User: The target is the TPR repeat-containing protein YrrB: MQEGDYEKAAEAFTKAIEENKEDAIPYINFANLLSSVNELERALAFYDKALELDSSAATAYYGAGNVYVVKEMYKEAKDMFEKALRAGMENGDLFYMLGTVLVKLEQPKLALPYLQRAVELNENDTEARFQFGMCLANEGMLDEALSQFAAVTEQDPGHADAFYNAGVTYAYKENREKALEMLDKAIDIQPDHMLALHAKKLIDPS

The starting design is this minibinder: MSKKKSILQKLNKLLQVANQLLNRFRNRGNTKKAKEVLKIIKELVKQIGELLEGGDYDDIEKVIKKIKKKLEKLEKQ

Structure prediction before any mutation:
């Protein structure tokens, strides 16, 4: 958003707040705008004000959680997303964020049910499916991971990372032929895919 | 409820939907669609300003209709 547009937006939200000072919604909307232009500390201040007015405002907790993700403050993000869930938000985006934050916190076992739920609520969410597959693989559920990676590559044939991770998973299963096939597809899509090139060299040194 | 207040509620609801989509696309690395949603957010904020400065309710309702269609299409992606 250009600077002139930001200033007009700030004026509009200031007027909206004055029309409804006891309504949390304009504060949430202004916080969301501030977050969208990377004014993160100001965004958190307006989320806090919204929560003073309505301590059950799930969207304020969710918005604050997203700000903490941008700041790479994953413990704080998890706390906010859990509060959004307790406040009644049960959508695929929230489950995706809880799952990915738990992976960042090195708790993939706890992430699994959230990522599964995110995929169930939006079967076309290719990135949620990919993250679910990676989490399954990390937990040693290799056949289940391969099923998810196959679905990812069916939805997005250009998803080099899904082919790469399928290749590595086949290698763990000692299926050299499928591992090389998947790694070759990842390299064909992204010739400078360093992890796939390295994995192929290890499996097929000739 | 006054017509002005009703229109403001519609704009605020659409703004919340747009923000959910912005976060969705950003969190999944979809820069192209995130930029598209930012344009919608900019237009919604403009319409809130128009409403508060006494703008034509019928004109604002037409923009609301158009934006609602755009957001519904983006939600299905």
């Amino acid at each position: 958003m250009q600077e002139g547009d930001y200033e007009k937006a700030a004026e509009a939200f200031t007027k909206a707040i004055e029309e409804n000072k006891e309504d949390a919604i304009p504060y949430i909307n202004f916080a969301n705008l501030l977050s969208s232009v990377n004014e993160l500390e100001r965004a958190l201040a307006f989320y806090d004000k919204a929560l003073e007015l309505d301590s059950s405002a799930a969207t304020a907790y969710y918005g604050a959680g997203n700000v903490y993700v941008v700041k790479e403050m994953y413990k704080e993000a998890k706390d906010m997303f859990e509060k959004a869930l307790r406040a009644g938000m049960e959508n695929g985006d929230l489950f995706y964020m809880l799952g990915t934050v738990l992976v960042k916190l090195e708790q993939p076992k706890l992430a699994l049910p959230y990522l599964q739920r995110a995929v169930e609520l939006n079967e076309n969410d290719t990135e949620a499916r990919f993250q679910f597959g990676m989490c399954l693989a990390n937990e040693g559920m290799l056949d289940e991971a391969l099923s998810q990676f196959a679905a990812v590559t069916e939805q997005d044939p250009g998803h080099a990372d899904a082919f790469y991770n399928a290749g590595v998973t086949y290698a763990y299963k000692e299926n050299r032929e499928k591992a090389l096939e998947m790694l070759d597809k990842a390299i064909d899509i992204q010739p400078d895919h360093m992890l796939a090139l390295h994995a192929k060299k290890l499996i097929d040194p000739s | 409820m006054s017509k002005k207040k009703s229109i403001l509620q519609k704009l605020n609801k659409l703004l919340q939907v747009a923000n959910q989509l912005l976060n969705r696309f950003r969190n999944r690395g979809n820069t192209k669609k995130a930029k598209e949603v930012l344009k919608i957010i900019k237009e919604l904020v403009k319409q809130i300003g128009e409403l508060l400065e006494g703008g034509d309710y019928d004109d604002i309702e037409k923009v609301i209709k158009k934006i609602k269609k755009k957001l519904e299409k983006l939600e299905k992606q």

How does it sit?

Advisor: Binder helix 1 runs along the target's helices, from Glu19 past Asn32 and Asn66 to an acidic patch at Asp93, Asp125 and Glu127. Helix 2 covers the target's Ala9, Phe13 and Ala16. Every structure and outcome here is computed, not measured. Each step edits the reference, the best binder so far.

User: Binder Asn23, in helix 1, rests against target Asn66. Is binding impaired by Asn23→Phe?

Advisor: Not at all; predicted binding is greatly enhanced, and this becomes the reference. The ring contacts target Asn32, Tyr62, Gly63 and Asn66, probably filling space left open by glycine's lack of a side chain. Binder Asn12 and Gln16 also gain hydrogen bonds, to target Asn29 and Thr59 respectively.

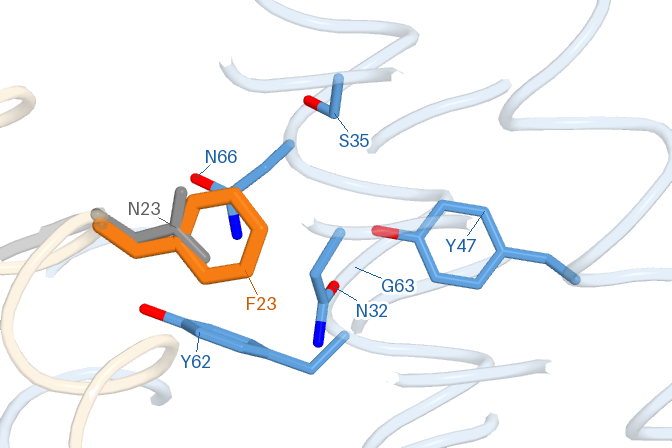
Asn23→Phe, old side chain gray and new orange, with target Asn32, Tyr62, Gly63 and Asn66 in blue. Here and below, any dashes link polar atoms that lie close in one sampled model; the description keeps to bonds found in a majority of the models.

User: In helix 1, Leu15 touches target Phe13 and Asn29, Arg26 hydrogen-bonds to target Ser36's backbone, and Asn27 meets target Asn66, Tyr96 and Met97. With Leu15→Tyr, Arg26→Met and Asn27→His, would binding stay the same?

Advisor: No, it is predicted to decrease sharply. Tyr15 loses target Asn29, Met26 finds no lasting partner, and His27 loses a backbone hydrogen bond to target Tyr96. Bulkier rings may unseat the helix, but no single edit can be blamed.

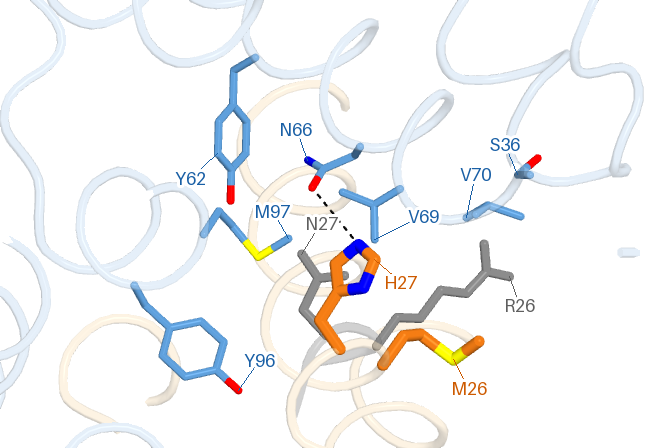
Asn27→His and Arg26→Met near target Ser36, Asn66, Tyr96 and Met97.

User: Asn12 contacts target Ile25 and Asn29. In helix 2, Ile48 grazes target Ala12, Phe13 and Ala16, while Leu52 lies on target Lys15, Ala16 and Glu19. Are Asn12→Lys, Ile48→Val and Leu52→Arg bad news?

Advisor: Yes, the prediction is weaker binding. Lys12 loses the hydrogen bonds to target Asn29, Val48 moves to target Ala9, and Arg52 pairs with target Glu11. That salt bridge apparently cannot repay the lost contacts.

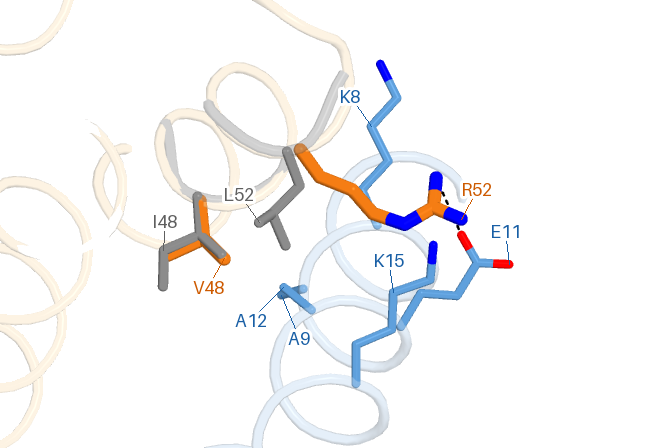
Leu52→Arg and Ile48→Val near target Ala9 and Glu11, with the old binder overlaid on the new pose.

User: Leu8, in helix 1, sits on target Ala16 and Glu19, and Ile48 has only its light contacts. Which way, if any, would Leu8→Ile and Ile48→Ala move binding?

Advisor: Neither way; modelled binding stays about level, so the reference stands. Ile8 just brushes target Glu19, and Ala48 has no stable contact. The loosely fitting Ile48 probably had little to lose.

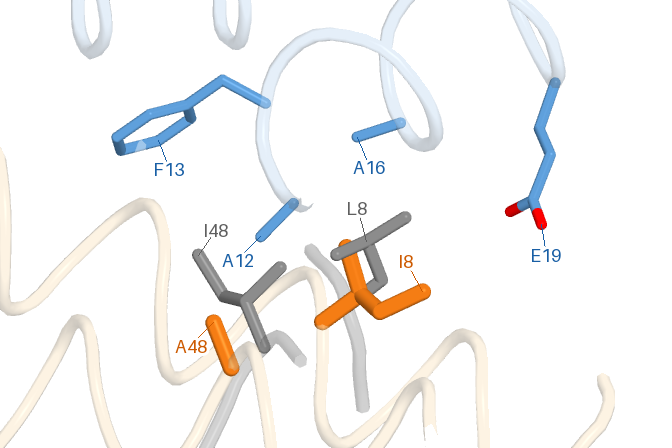
Leu8→Ile and Ile48→Ala beside target Ala12, Phe13, Ala16 and Glu19.

User: Arg28, ending helix 1, forms salt bridges with target Asp93 and Asp125 and leans on target Tyr96 and Glu127. How does Arg28→His change binding?

Advisor: It erodes predicted binding. Histidine still touches target Tyr96 and Glu127 and hydrogen-bonds to Asp125, but both salt bridges vanish. A shorter, mostly neutral side chain likely serves this acidic patch less well.

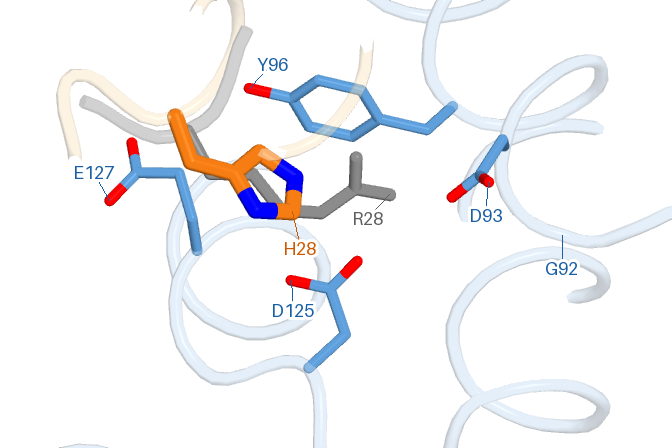
Arg28→His among target Asp93, Tyr96, Asp125 and Glu127.

User: Gln20, in helix 1, touches target Tyr62, and Ile48 still only skims its patch. How does a variant with Gln20→Leu and Ile48→Met compare?

Advisor: It outperforms the reference in predicted affinity and replaces it. Leu20 contacts target Thr59 and Tyr62, while Met48 settles onto target Ala12, Phe13 and Ala16. Methionine's flexible length plausibly reaches this nonpolar surface better, though either edit could contribute.

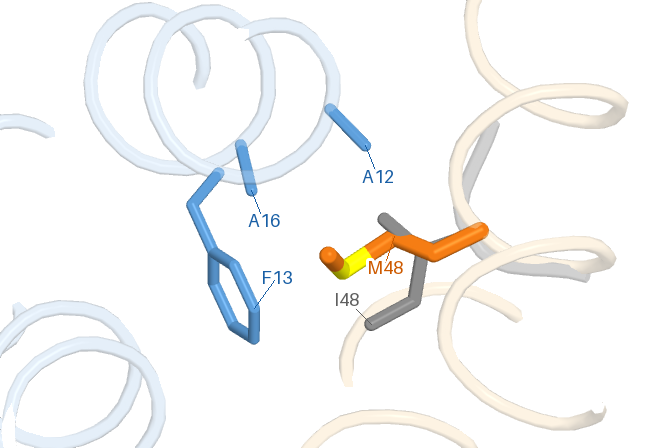
Ile48→Met against target Ala12, Phe13 and Ala16.

User: Asn30, in a binder loop, has no regular target partner. Is binding impaired by Asn30→Arg?

Advisor: No, predicted binding is preserved, and the reference is unchanged. Arginine finds no partner either, so its charge presumably goes unused.

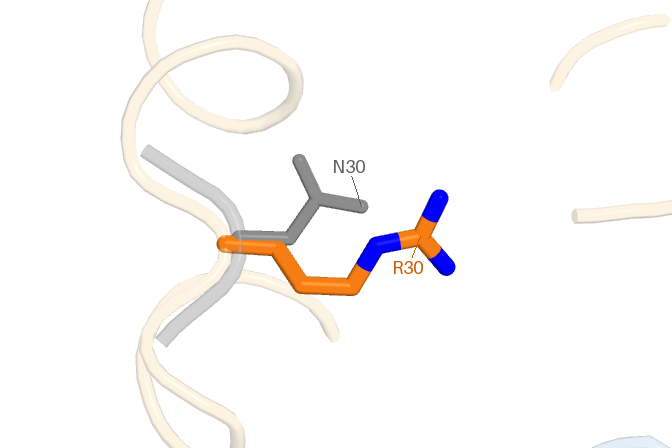
Asn30→Arg, with no target residue close enough to draw.

User: Leu11 and Lys13, in helix 1, make no lasting target contact. Glu53, in helix 2, pairs with target Lys15 but lies near target Glu11. With Leu11→Ile, Lys13→Gln and Glu53→Asn, would binding stay the same?

Advisor: No, it is predicted to increase, and all three carry forward. Ile11 and Gln13 remain unengaged, Asn53 hydrogen-bonds to target Lys15, and binder Gln16 gains a hydrogen bond to target Asn29. Less repulsion from Glu11 is possible, but the cause is unresolved.

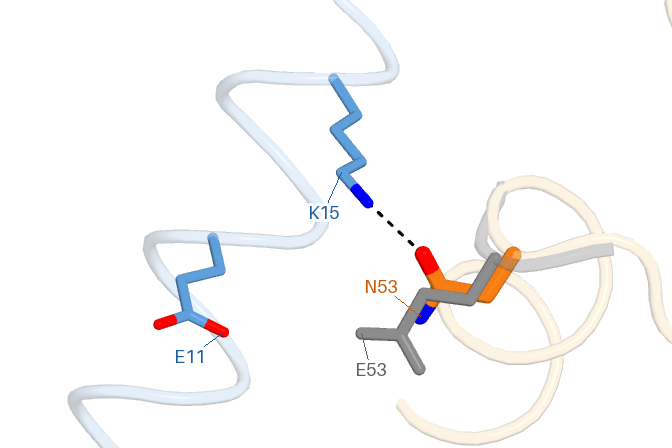
Glu53→Asn beside target Glu11 and Lys15.

User: Arg28 holds its two salt bridges, while Lys42, in helix 2, now lacks a steady partner. Are Arg28→Glu and Lys42→Ala bad news?

Advisor: Yes, predicted binding falls steeply. Glu28 loses both bridges and faces the like charge of target Glu127, Ala42 grazes target Met1, and binder Asn27 loses its bond to target Tyr96. Given the histidine result, charge reversal is the likelier cause.

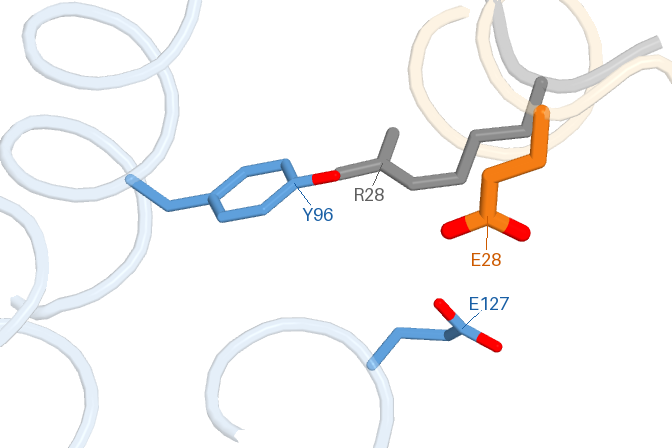
Arg28→Glu near target Tyr96 and Glu127, with the old binder overlaid on the new pose.

User: Arg24, in helix 1, also forms a salt bridge with target Asp93. Which way would Arg24→Ala move binding?

Advisor: Computed binding stays put, as does the reference. Alanine hardly reaches target Asp93. That bridge seems dispensable, perhaps because binder Arg28 engages the same aspartate.

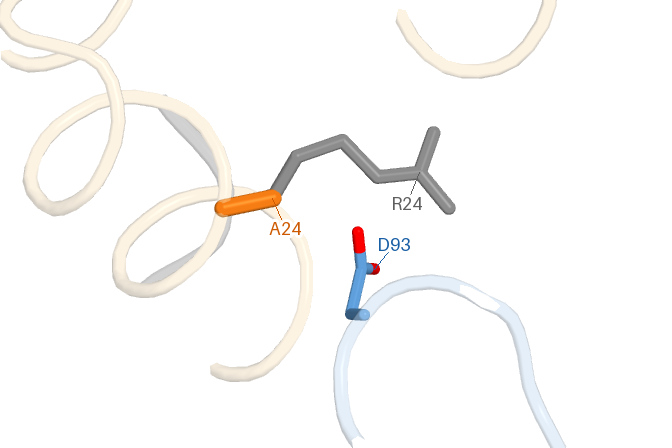
Arg24→Ala beside target Asp93.

User: Phe23 nestles by target Tyr62 and Gly63, and Met48 covers target Ala12, Phe13 and Ala16. How do Phe23→Thr and Met48→Pro change binding?

Advisor: They severely erode predicted binding. Thr23 retains only target Tyr62 and Asn66, Pro48 only target Ala12, and binder Lys4 and Leu8 lose target Glu19. Threonine probably underfills the site and proline may distort helix 2, but their shares are unknown.

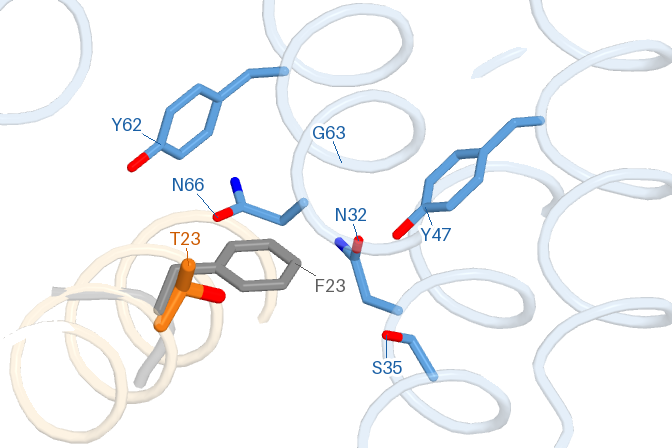
Phe23→Thr among target Asn32, Tyr62, Gly63 and Asn66.

User: Arg26 bonds to target Ser36, and Val45, in helix 2, rests on target Ala9 and Phe13. How does a variant with Arg26→Gln and Val45→Ser compare?

Advisor: It closely matches the reference in predicted affinity, without replacing it. Gln26 lets go of the target, and Ser45 keeps only target Ala9. The lost contacts appear to be secondary.

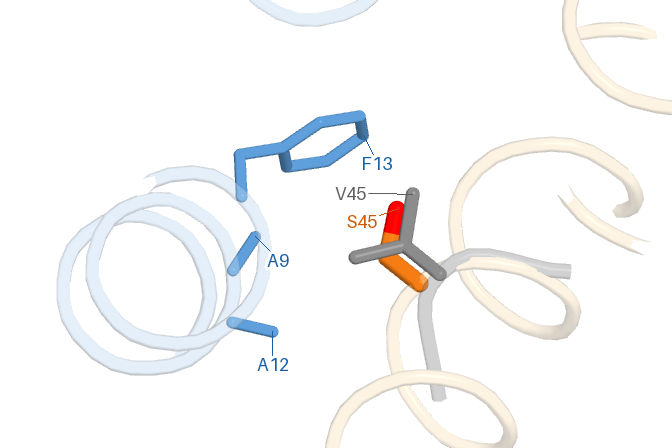
Val45→Ser near target Ala9, Ala12 and Phe13.

User: Leu15 touches target Phe13 and Asn29, nearby Asn19 touches target Asn32, and Asn53 bonds to target Lys15. Is binding impaired by Leu15→Met, Asn19→Ser and Asn53→Tyr?

Advisor: No, modelled binding is preserved, and the reference stays. Met15 keeps both contacts, Ser19 adds a hydrogen bond to target Asn32, and Tyr53 lies against target Lys15. Keeping the same partners probably explains the tolerance.

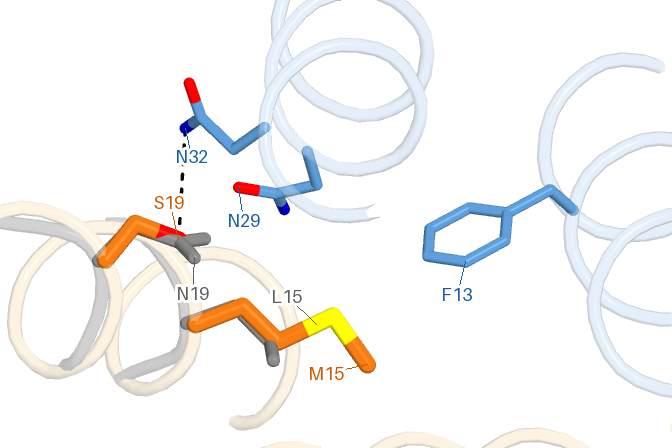
Leu15→Met and Asn19→Ser with target Phe13, Asn29 and Asn32.

User: Arg26 and Asn53 hydrogen-bond to target Ser36 and Lys15 respectively. With Arg26→Gln and Asn53→Glu, would binding stay the same?

Advisor: Yes, it is predicted to stay about the same, so neither is kept. Gln26 again disengages, and Glu53 regains its salt bridge to target Lys15 and its proximity to Glu11. This casts doubt on relieved repulsion as the cause of the earlier gain.

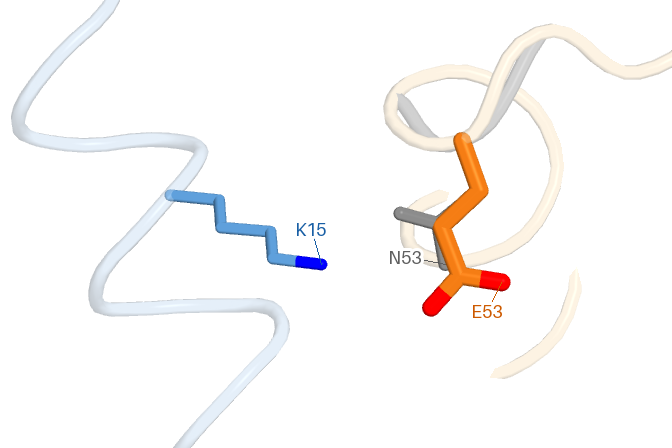
Asn53→Glu beside target Lys15.

User: Asn12 touches target Ile25 and bonds twice to target Asn29, while Leu20 rests on target Tyr62. Are Asn12→Asp and Leu20→Gln bad news?

Advisor: Neither good nor bad in the prediction, and the reference holds. The similarly shaped Asp12 keeps those contacts despite nearing target Asp23, while Gln20 loses its contact. This hints that Met48 mattered more than Leu20 when they arrived together.

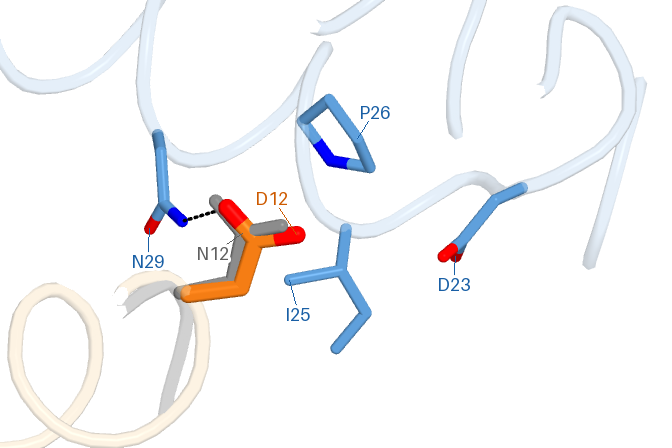
Asn12→Asp near target Asp23, Ile25 and Asn29.

User: Asn12 has those same partners, and Gln13 has none. Which way would Asn12→Asp with Gln13→Met move binding?

Advisor: Neither way appreciably, as modelled. Asp12 again sits near target Asp23 and keeps Ile25, but only its backbone bonds to target Asn29. Met13 skims target Ile25. The lost side-chain bond seems to matter little.

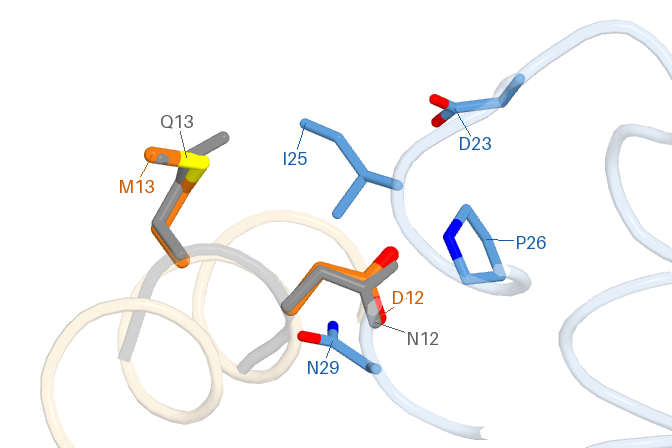
Asn12→Asp and Gln13→Met near target Asp23, Ile25 and Asn29.

User: Which design is best overall?

Advisor: The one carrying Leu11→Ile, Lys13→Gln, Gln20→Leu, Asn23→Phe, Ile48→Met and Glu53→Asn. It is predicted to bind far better than the start, through a confidently modelled interface.

Its sequence is: MSKKKSILQKINQLLQVANLLLFRFRNRGNTKKAKEVLKIIKELVKQMGELLNGGDYDDIEKVIKKIKKKLEKLEKQ

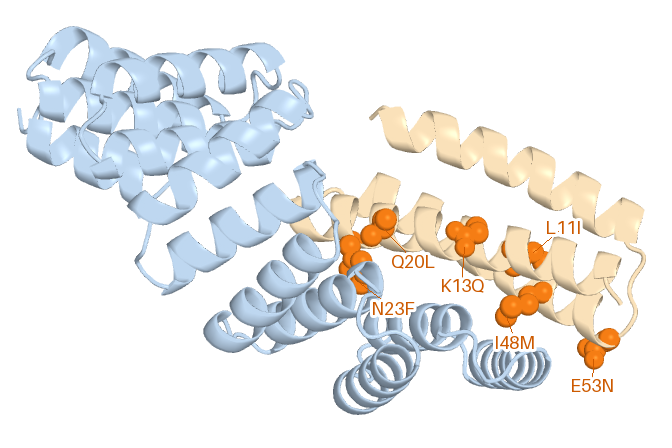
The final complex, target pale blue and binder pale orange, with side chains that differ from the start as orange spheres.

User: What does this target want from a binder?

Advisor: The predictions most clearly favor phenylalanine's broad ring at binder position 23, against target Tyr62 and Gly63, and arginine's long, positive side chain at 28, reaching target Asp93 and Asp125. On evidence from combined edits, they also favor methionine at 48 over target Phe13, leucine or methionine at 15, asparagine or aspartate at 12, and retaining Asn27 and Leu52. Binder positions 20, 24, 26, 30, 45 and 53 tolerate the changes tried.

They disfavor small polar residues at 23 and histidine or glutamate at 28. Proline at 48, rings at 15 and 27, and long positive side chains at 12 and 52 are also suspect, though each appears only alongside other edits.